Biochemist: The target is a pentapeptide repeat-containing protein from Oscillatoriales: MQLWTLLTRLMPTERGANLKNGFLSRLNCQNTNLTGADLSDADLGEAGFHKATLIGANLSNTKLHQTGFWNSDLTGANFSGAIMDETSFDGSNLCHANLMGARPDPEYDDSNTINLCGKWEDATLCNTVMPDGTIRNDNCTA

The starting minibinder is: DIFRDFIQDLIGIAEDYYELSGGSPDIAKIANMLKDVKASGDLNALRDAIAEMDKKIEENKGDKRLPSMIKSIKIIAELILEIAEN

Structure prediction before any mutation:
């Protein structure tokens, strides 16, 4: 995708980038620092985030169909209201992340259950607000 | 000319989105406005293109993809404008 290449040439850093409502489908983001970026309401369908840093990023109400967050730092990220189908968090840190109100994608799935690629436990969960509002503390260090 | 090079790259993105959209006339108009911006080098023409993008985002707010596609073009256009003004 040409978009991400052009974005990186125009910005000195991707930190704090305003990508709200963006069409970011099929992006391949490796080792990218999107700390504090606003990706709210973006279409991230089929995007891949490999070893990316999204600390405190706003991913609320994003479309995450077949979106992967592999080995990425999602500490404190806001996924509230995100639409998920075949979404992966494998190897990623979801400590302090907010997934409240994340829901399945009715375009791809008629069930009331998020169809992950994998399991929530494939990620690190500490003080993580789950889609139903419960808090997971599986991986907190004491 | 860095400005015209950036506009050319943005035209490429708009043309890709034209194809992905199944030939949207709104994206075609935006692409043509950007071609005029490249030809003239005129920052006011770029501001006019951005204003048209805002108009088309609102006109297509019921579409699943067009507002987001146009928004992505607009994000880049605004970054180019900011660089050119500073």
């Amino acid at each position: 995708m040409q978009l991400w290449t052009l974005l990186t040439r125009l910005m000195p850093t991707e930190r704090g980038a305003n990508l709200k409502n963006g069409f970011l489908s099929r992006l391949n983001c490796q080792n990218t620092n999107l700390t504090g970026a606003d990706l709210s309401d973006a279409d991230l369908g089929e995007a891949g985030f490999h070893k990316a840093t999204l600390i405190g990023a706003n991913l609320s109400n994003t479309k995450l169909h077949q979106t992967g967050f592999w080995n990425s730092d999602l500490t404190g990220a806001n996924f509230s209201g995100a639409i998920m189908d075949e979404t992966s968090f494998d190897g990623s840190n979801l400590c302090h992340a907010n997934l409240m109100g994340a829901r399945p994608d009715p375009e791809y799935d008629d069930s009331n259950t998020i169809n992950l690629c994998g399991k929530w436990e494939d990620a690190t969960l500490c003080n993580t607000v789950m889609p139903d509002g419960t808090i997971r503390n599986d991986n907190c260090t004491a | 000319d860095i400005f015209r090079d950036f506009i050319q790259d943005l035209i490429g993105i708009a043309e890709d989105y034209y194809e992905l959209s199944g030939g949207s006339p709104d994206i075609a108009k935006i692409a043509n406005m950007l071609k005029d911006v490249k030809a003239s080098g005129d920052l006011n023409a770029l501001r006019d293109a951005i204003a048209e993008m805002d108009k088309k985002i609102e006109e297509n707010k019921g579409d699943k993809r067009l507002p987001s596609m146009i928004k992505s073009i607009k994000i880049i256009a605004e970054l180019i404008l900011e660089i050119a003004e500073n």

All structures and outcomes discussed here are computed predictions that no measurement has verified.

Should the design with S68Q and I80A be considered a downgrade from the start?

Structural biologist: Yes, a predicted downgrade. In binder helix 4, Ser68 hydrogen-bonds to the backbone of target Asn21 and Phe23, while Ile80 rests against target Leu10. Glutamine may be too long for the first site and alanine too short for the second, but their effects can't be separated. The start remains the working design.

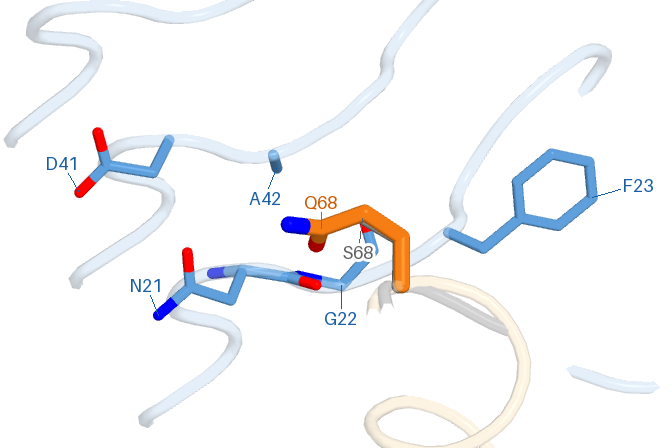
S68Q overlaid on the earlier pose, with the old side chain gray, the new one orange, and target residues including Asn21 and Phe23 blue. Each close-up shows one of several predicted models, with close polar atoms joined by dashes; only those that persist from model to model count as bonds in the text.

Biochemist: Is Y17H a gain-of-affinity mutation?

Structural biologist: No, predicted affinity falls. Tyr17, in binder helix 1, lies against target Phe23 and hydrogen-bonds to its backbone. The shorter histidine probably struggles to do both.

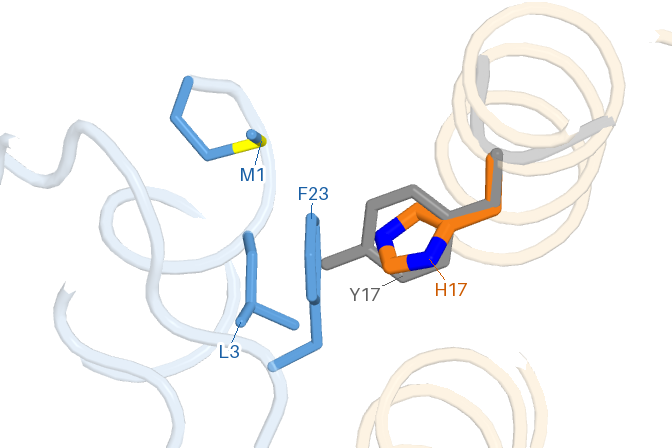
Y17H on the earlier pose, near target Met1, Leu3 and Phe23.

Biochemist: What does M69T do to binding?

Structural biologist: Binding is expected to weaken. Binder Met69, in helix 4, also contacts target Phe23. Threonine may not reach that ring, and its branching suits a helix less well.

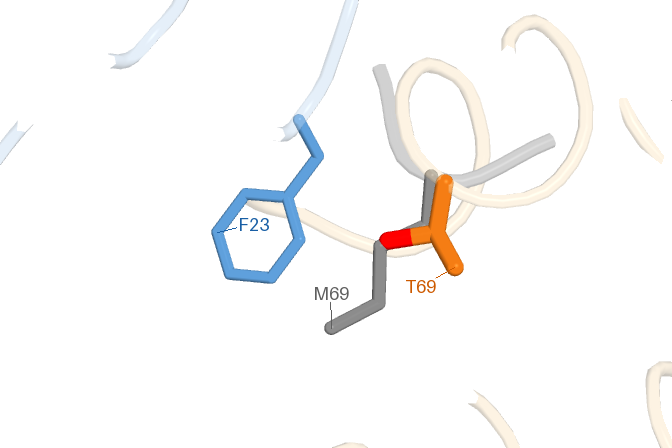
M69T beside target Phe23.

Biochemist: Which binds more tightly, the L79K variant or the working design?

Structural biologist: The working design, according to the predictions. Binder Leu79, in helix 4, meets Leu10 on a target helix. Lysine would bring a charge to this hydrophobic contact, a likely penalty.

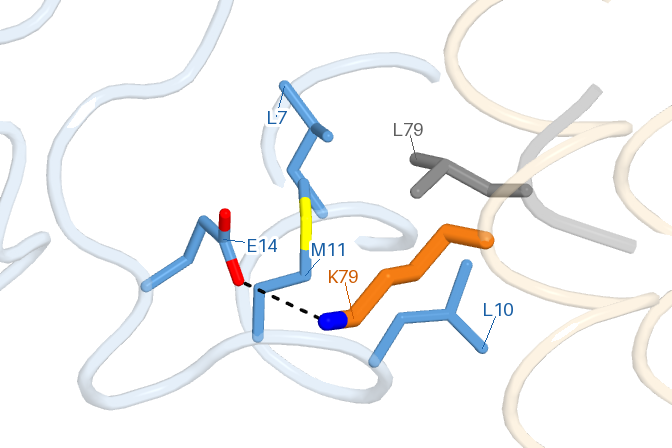
L79K with target Leu7, Leu10, Met11 and Glu14.

Biochemist: Would F6T with M69W be a gain or a loss?

Structural biologist: A predicted loss. Binder Phe6, in helix 1, covers target Leu6, Arg9 and Leu10. Threonine offers less surface there, while tryptophan may crowd target Phe23 where methionine fits. Either could be responsible.

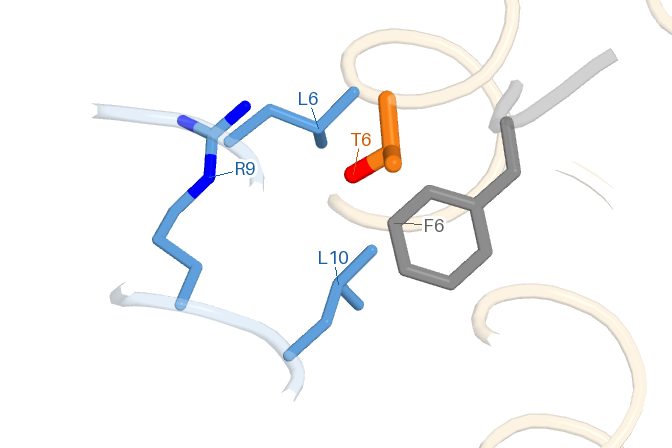
F6T facing target Leu6, Arg9 and Leu10.

Biochemist: Would M69E hurt the binder's grip?

Structural biologist: Yes, modelled binding weakens. Glutamate puts a carboxylate where methionine meets target Phe23. Together with the threonine and tryptophan designs, this suggests a preference for a flexible, nonpolar side chain of moderate size.

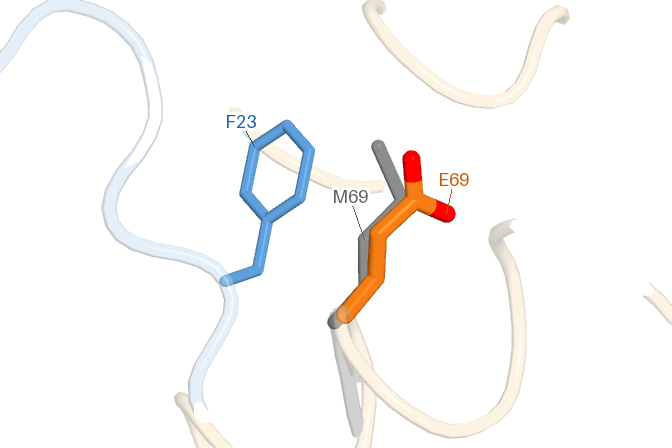
M69E on the earlier pose, beside target Phe23.

Biochemist: Does Y17L count as a downgrade?

Structural biologist: Yes, it is predicted to be one. Leucine is hydrophobic but cannot supply tyrosine's hydrogen bond to the backbone of target Phe23. Since histidine also loses, the combination of ring and far-reaching hydroxyl may matter.

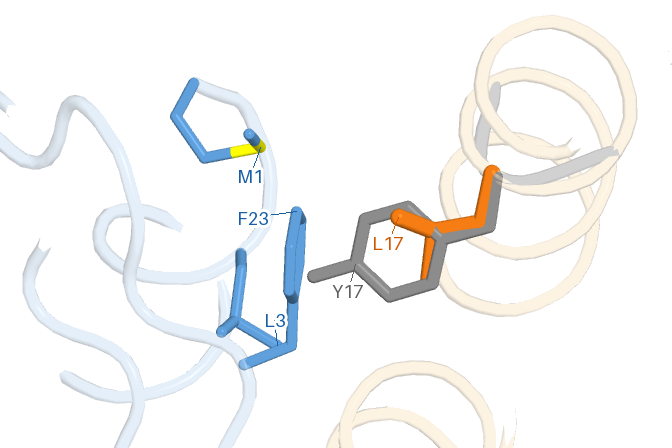
Y17L on the earlier pose, with target Met1, Leu3 and Phe23.

Biochemist: Do F6I and D9I together raise affinity?

Structural biologist: No, computed affinity drops. Binder Asp9, in helix 1, touches target Leu6 and forms a salt bridge with target Arg9, which isoleucine cannot do. That is a plausible cost, though binder Phe6 loses its ring on the same patch.

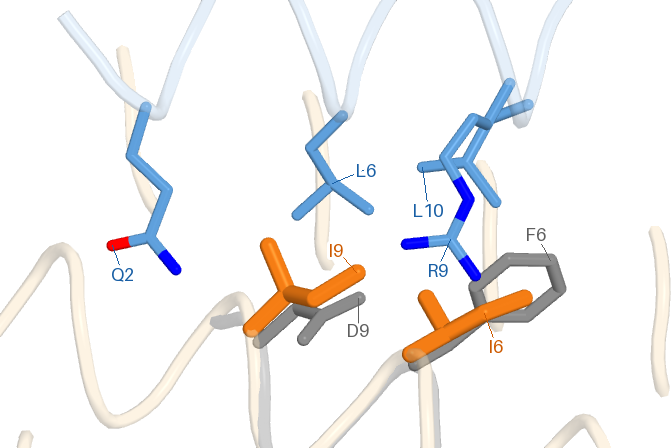
D9I and F6I on the earlier pose, near target Leu6, Arg9 and Leu10.

Biochemist: What consequence do D9N and K64E have?

Structural biologist: Predicted binding becomes weaker. Asparagine keeps aspartate's size but lacks the charge that pairs with target Arg9. Binder Lys64, in helix 4, bonds to target Lys63 through its own backbone, which glutamate could also do. I suspect the salt bridge, but neither mutation is isolated.

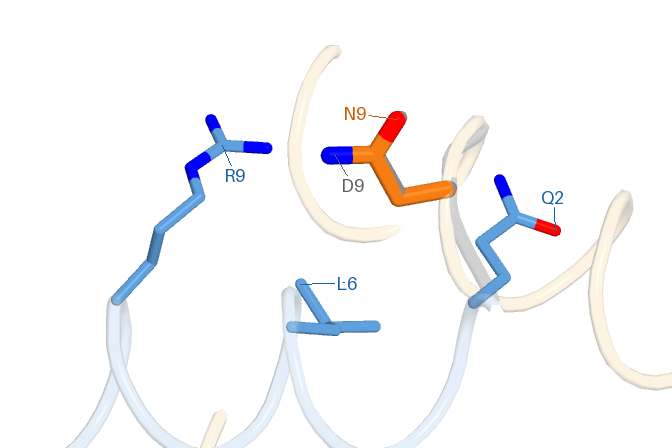
D9N on the earlier pose, near target Gln2, Leu6 and Arg9.

Biochemist: Compare I76Y with the working design: which holds the target more tightly?

Structural biologist: The working design is expected to. Binder Ile76, in helix 4, nestles among target Leu3, Leu6, Leu7 and Leu10. Tyrosine is probably too bulky for that cluster.

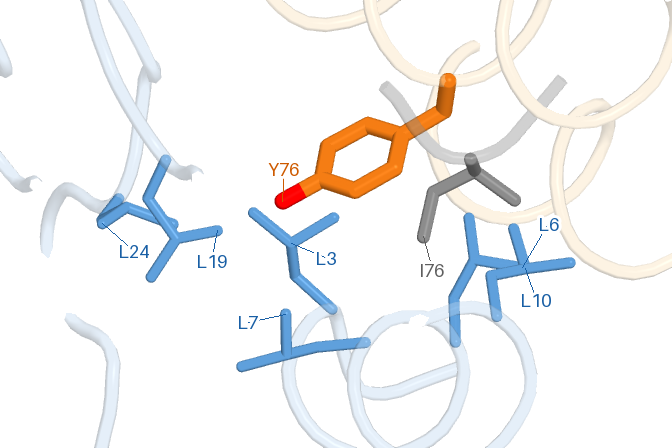
I76Y among target Leu3, Leu6, Leu7 and Leu10.

Biochemist: Is I75Y a gain or a loss for binding?

Structural biologist: A loss, as modelled. Binder Ile75, in helix 4, leans on Leu19 in a target loop. A long, rigid ring may fit there less well than a compact aliphatic group.

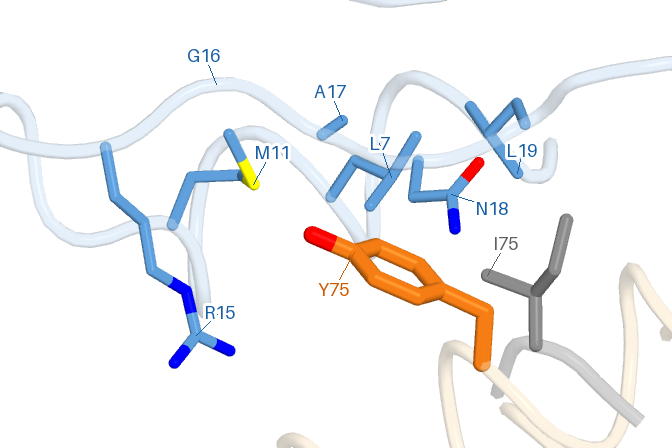
I75Y near target Met11, Asn18 and Leu19.

Biochemist: Would L20F with L79Q loosen the binder's hold?

Structural biologist: Yes, that is the prediction. Binder Leu20, in helix 1, touches target Phe23, where a larger ring might not fit. Glutamine, like lysine earlier, makes the contact with target Leu10 more polar. Either or both could matter.

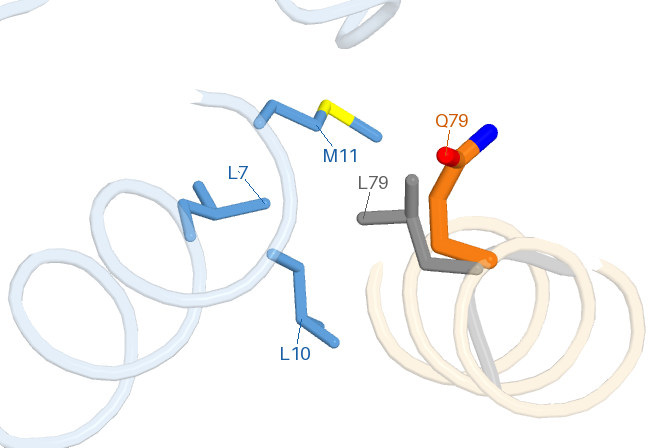
L79Q with target Leu7, Leu10 and Met11.

Biochemist: Should I regard I13S as a step down?

Structural biologist: Yes, a predicted step down. Binder Ile13, in helix 1, sits against target Gln2, Leu3 and Leu6, and serine would give up most of that nonpolar surface. None of the variants so far can be placed reliably on the target, so these explanations are inferences from the starting contacts. The start is still the working design.

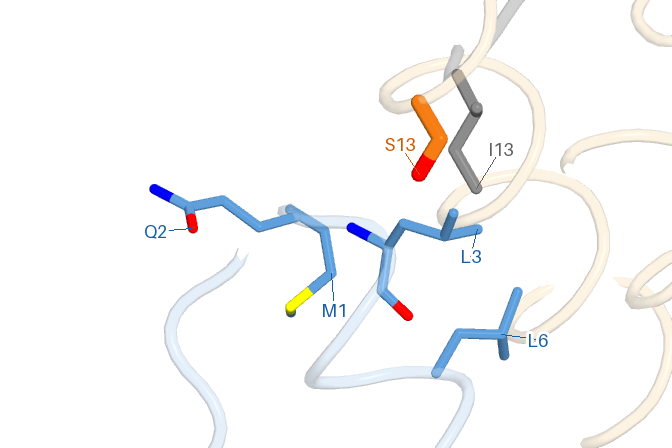
I13S near target Gln2, Leu3 and Leu6.

Biochemist: Is F6N with P67S a gain-of-affinity pair?

Structural biologist: Yes, predicted affinity improves. Where binder Phe6 lies across target Leu6, Arg9 and Leu10, Asn6 hydrogen-bonds to that arginine and still touches target Leu10. Binder position 67 has no consistent target contact before or after, but removing proline may steady helix 4. Neither mutation can claim the credit alone, and both enter the working design.

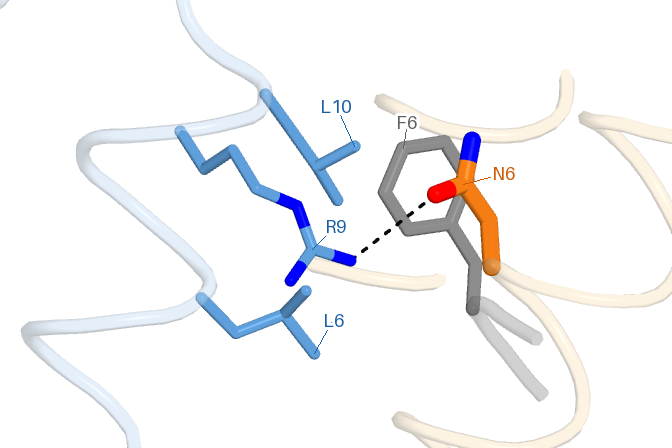
F6N facing target Leu6, Arg9 and Leu10.

Biochemist: How does adding I76A affect binding?

Structural biologist: Modelled binding becomes stronger. In the working design, Ile76 presses on target Leu3, Leu6 and Leu7, whereas alanine only grazes those and target Leu10. The binder's own Leu10 now reaches target Leu6, although binder Ser72 loses contact with target Leu3. A small residue may let the helices settle together, which also fits tyrosine's poor showing. I76A is kept.

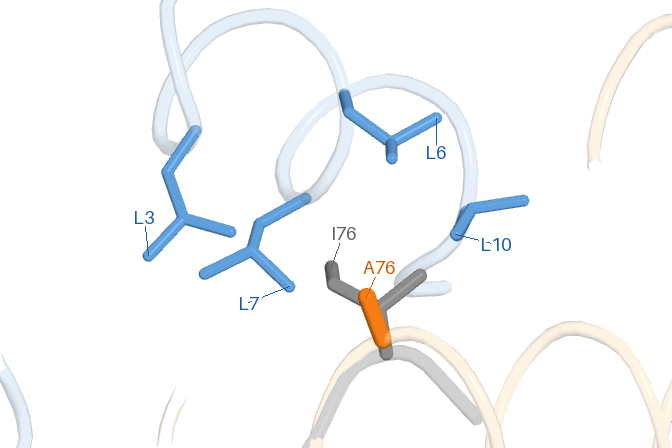
I76A among target Leu3, Leu6, Leu7 and Leu10.

Biochemist: Which is the tighter binder, the S72R variant or this working design?

Structural biologist: The working design, by a wide predicted margin. Binder Ser72, in helix 4, hydrogen-bonds to the backbone of target Phe23. With arginine no dependable binding arrangement emerges, perhaps because so close an approach leaves no room for it.

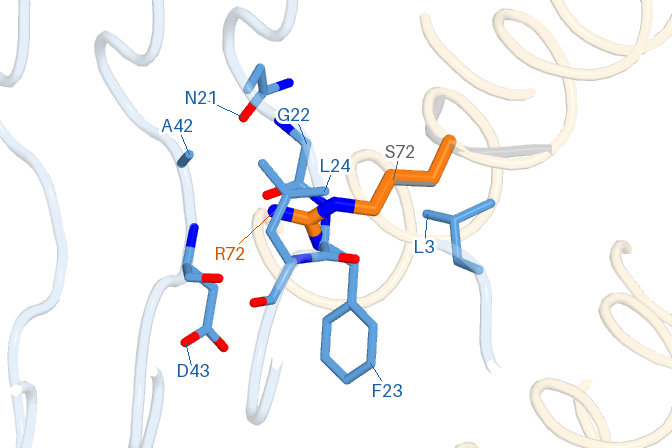
S72R on the earlier pose, near target Leu3, Asn21, Phe23 and Leu24.

Biochemist: Would L79V be a gain or a loss?

Structural biologist: A large predicted loss. Binder Leu79 now spans target Leu10 and Met11, and the valine design's placement is uncertain. Valine is nonpolar but shorter, so alongside lysine and glutamine it suggests that this site needs both reach and hydrophobicity. Leucine stays.

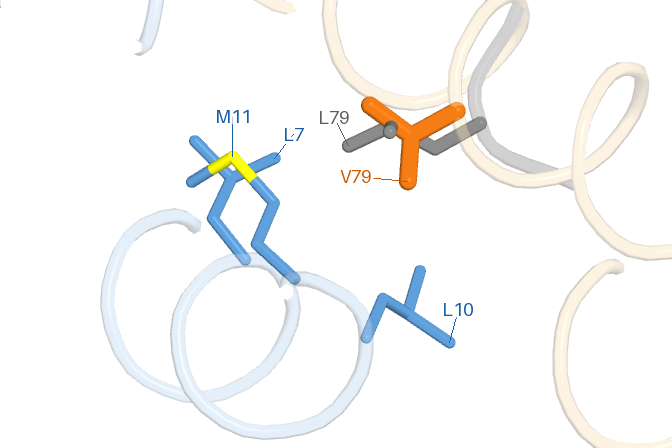
L79V with target Leu7, Leu10 and Met11.

Biochemist: Would K71T hurt the grip on the target?

Structural biologist: No, it is predicted to improve it greatly. Binder Lys71, in helix 4, hydrogen-bonds to the backbone of target Lys20. Threonine instead tucks against target Asn21 and hydrogen-bonds to it. Binder Lys64 also gains a bond to that asparagine, and binder Ser72 regains target Leu3. The short polar side chain seems to seat the helix better against this loop. K71T joins the working design.

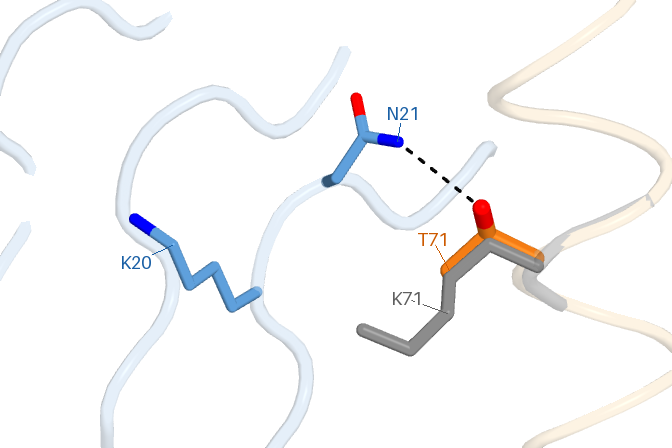
K71T beside target Lys20 and Asn21.

Biochemist: Is the design with K64M and S67L a downgrade?

Structural biologist: Yes, a large one in the predictions. Binder Lys64 hydrogen-bonds to target Asn21 and the backbone of target Asp41, while binder Ser67 just brushes that asparagine. Neither replacement keeps a lasting contact, and binder Thr71 loses its hydrogen bond too. Binder Ser68 trades packing against target Asn21 for a bond to its backbone, and binder Leu20 gains contact with target Phe23, but these apparently don't make up for the polar network. Neither mutation is kept.

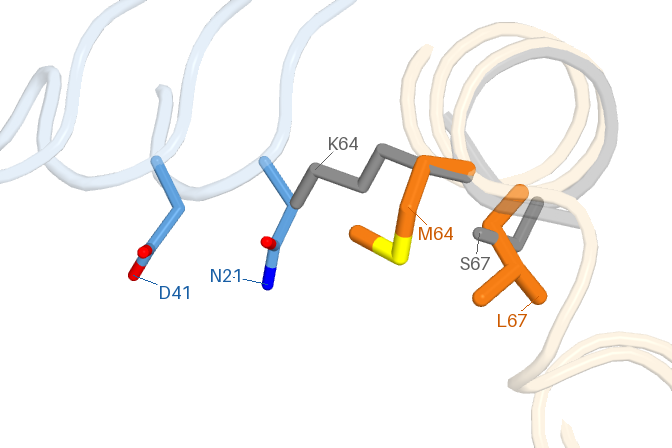
K64M and S67L near target Asn21 and Asp41.

Biochemist: Which design is best overall?

Structural biologist: The one carrying F6N, P67S, K71T and I76A. It is predicted to be far better than the start, with a confidently modelled interface.

Its sequence is: DIFRDNIQDLIGIAEDYYELSGGSPDIAKIANMLKDVKASGDLNALRDAIAEMDKKIEENKGDKRLSSMITSIKIAAELILEIAEN

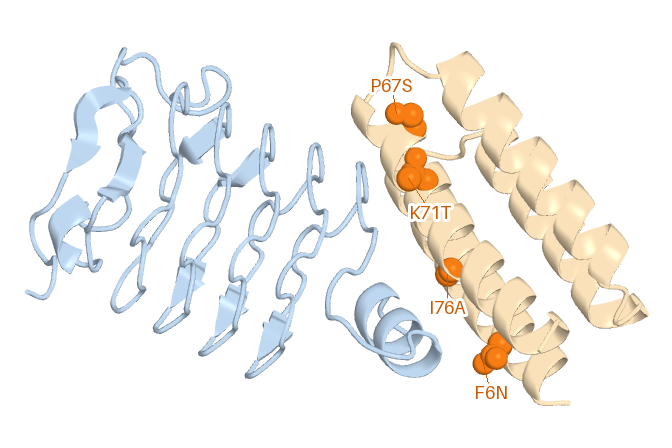
The final complex, with the target pale blue, the binder pale orange and side chains that differ from the start as orange spheres.

Biochemist: What does this target want from a binder?

Structural biologist: The predictions favor binder helices 1 and 4 covering a leucine-rich helix and a neighbouring loop. Against target Leu3, Leu6, Leu10 and Met11, they favor aliphatic side chains: binder Leu10, Ile13, Leu79, Ile80 and Ile83, with a small alanine at 76. Target Arg9 takes a salt bridge from binder Asp9 and a hydrogen bond from binder Asn6.

At the loop, they favor binder Tyr17 and Met69 against target Phe23, a small Ser72 bonding to its backbone, and binder Ile75 on target Leu19. Binder Lys64 and Thr71 supply hydrogen bonds to target Asn21, with binder Ser68 fitting alongside.

They argue against bulk at binder positions 72, 75 and 76, polar or shortened side chains at 13, 69 and 79, and histidine or leucine at 17. Removing the charge at 9 or 64 also looks unfavorable, though that evidence comes only from paired mutations.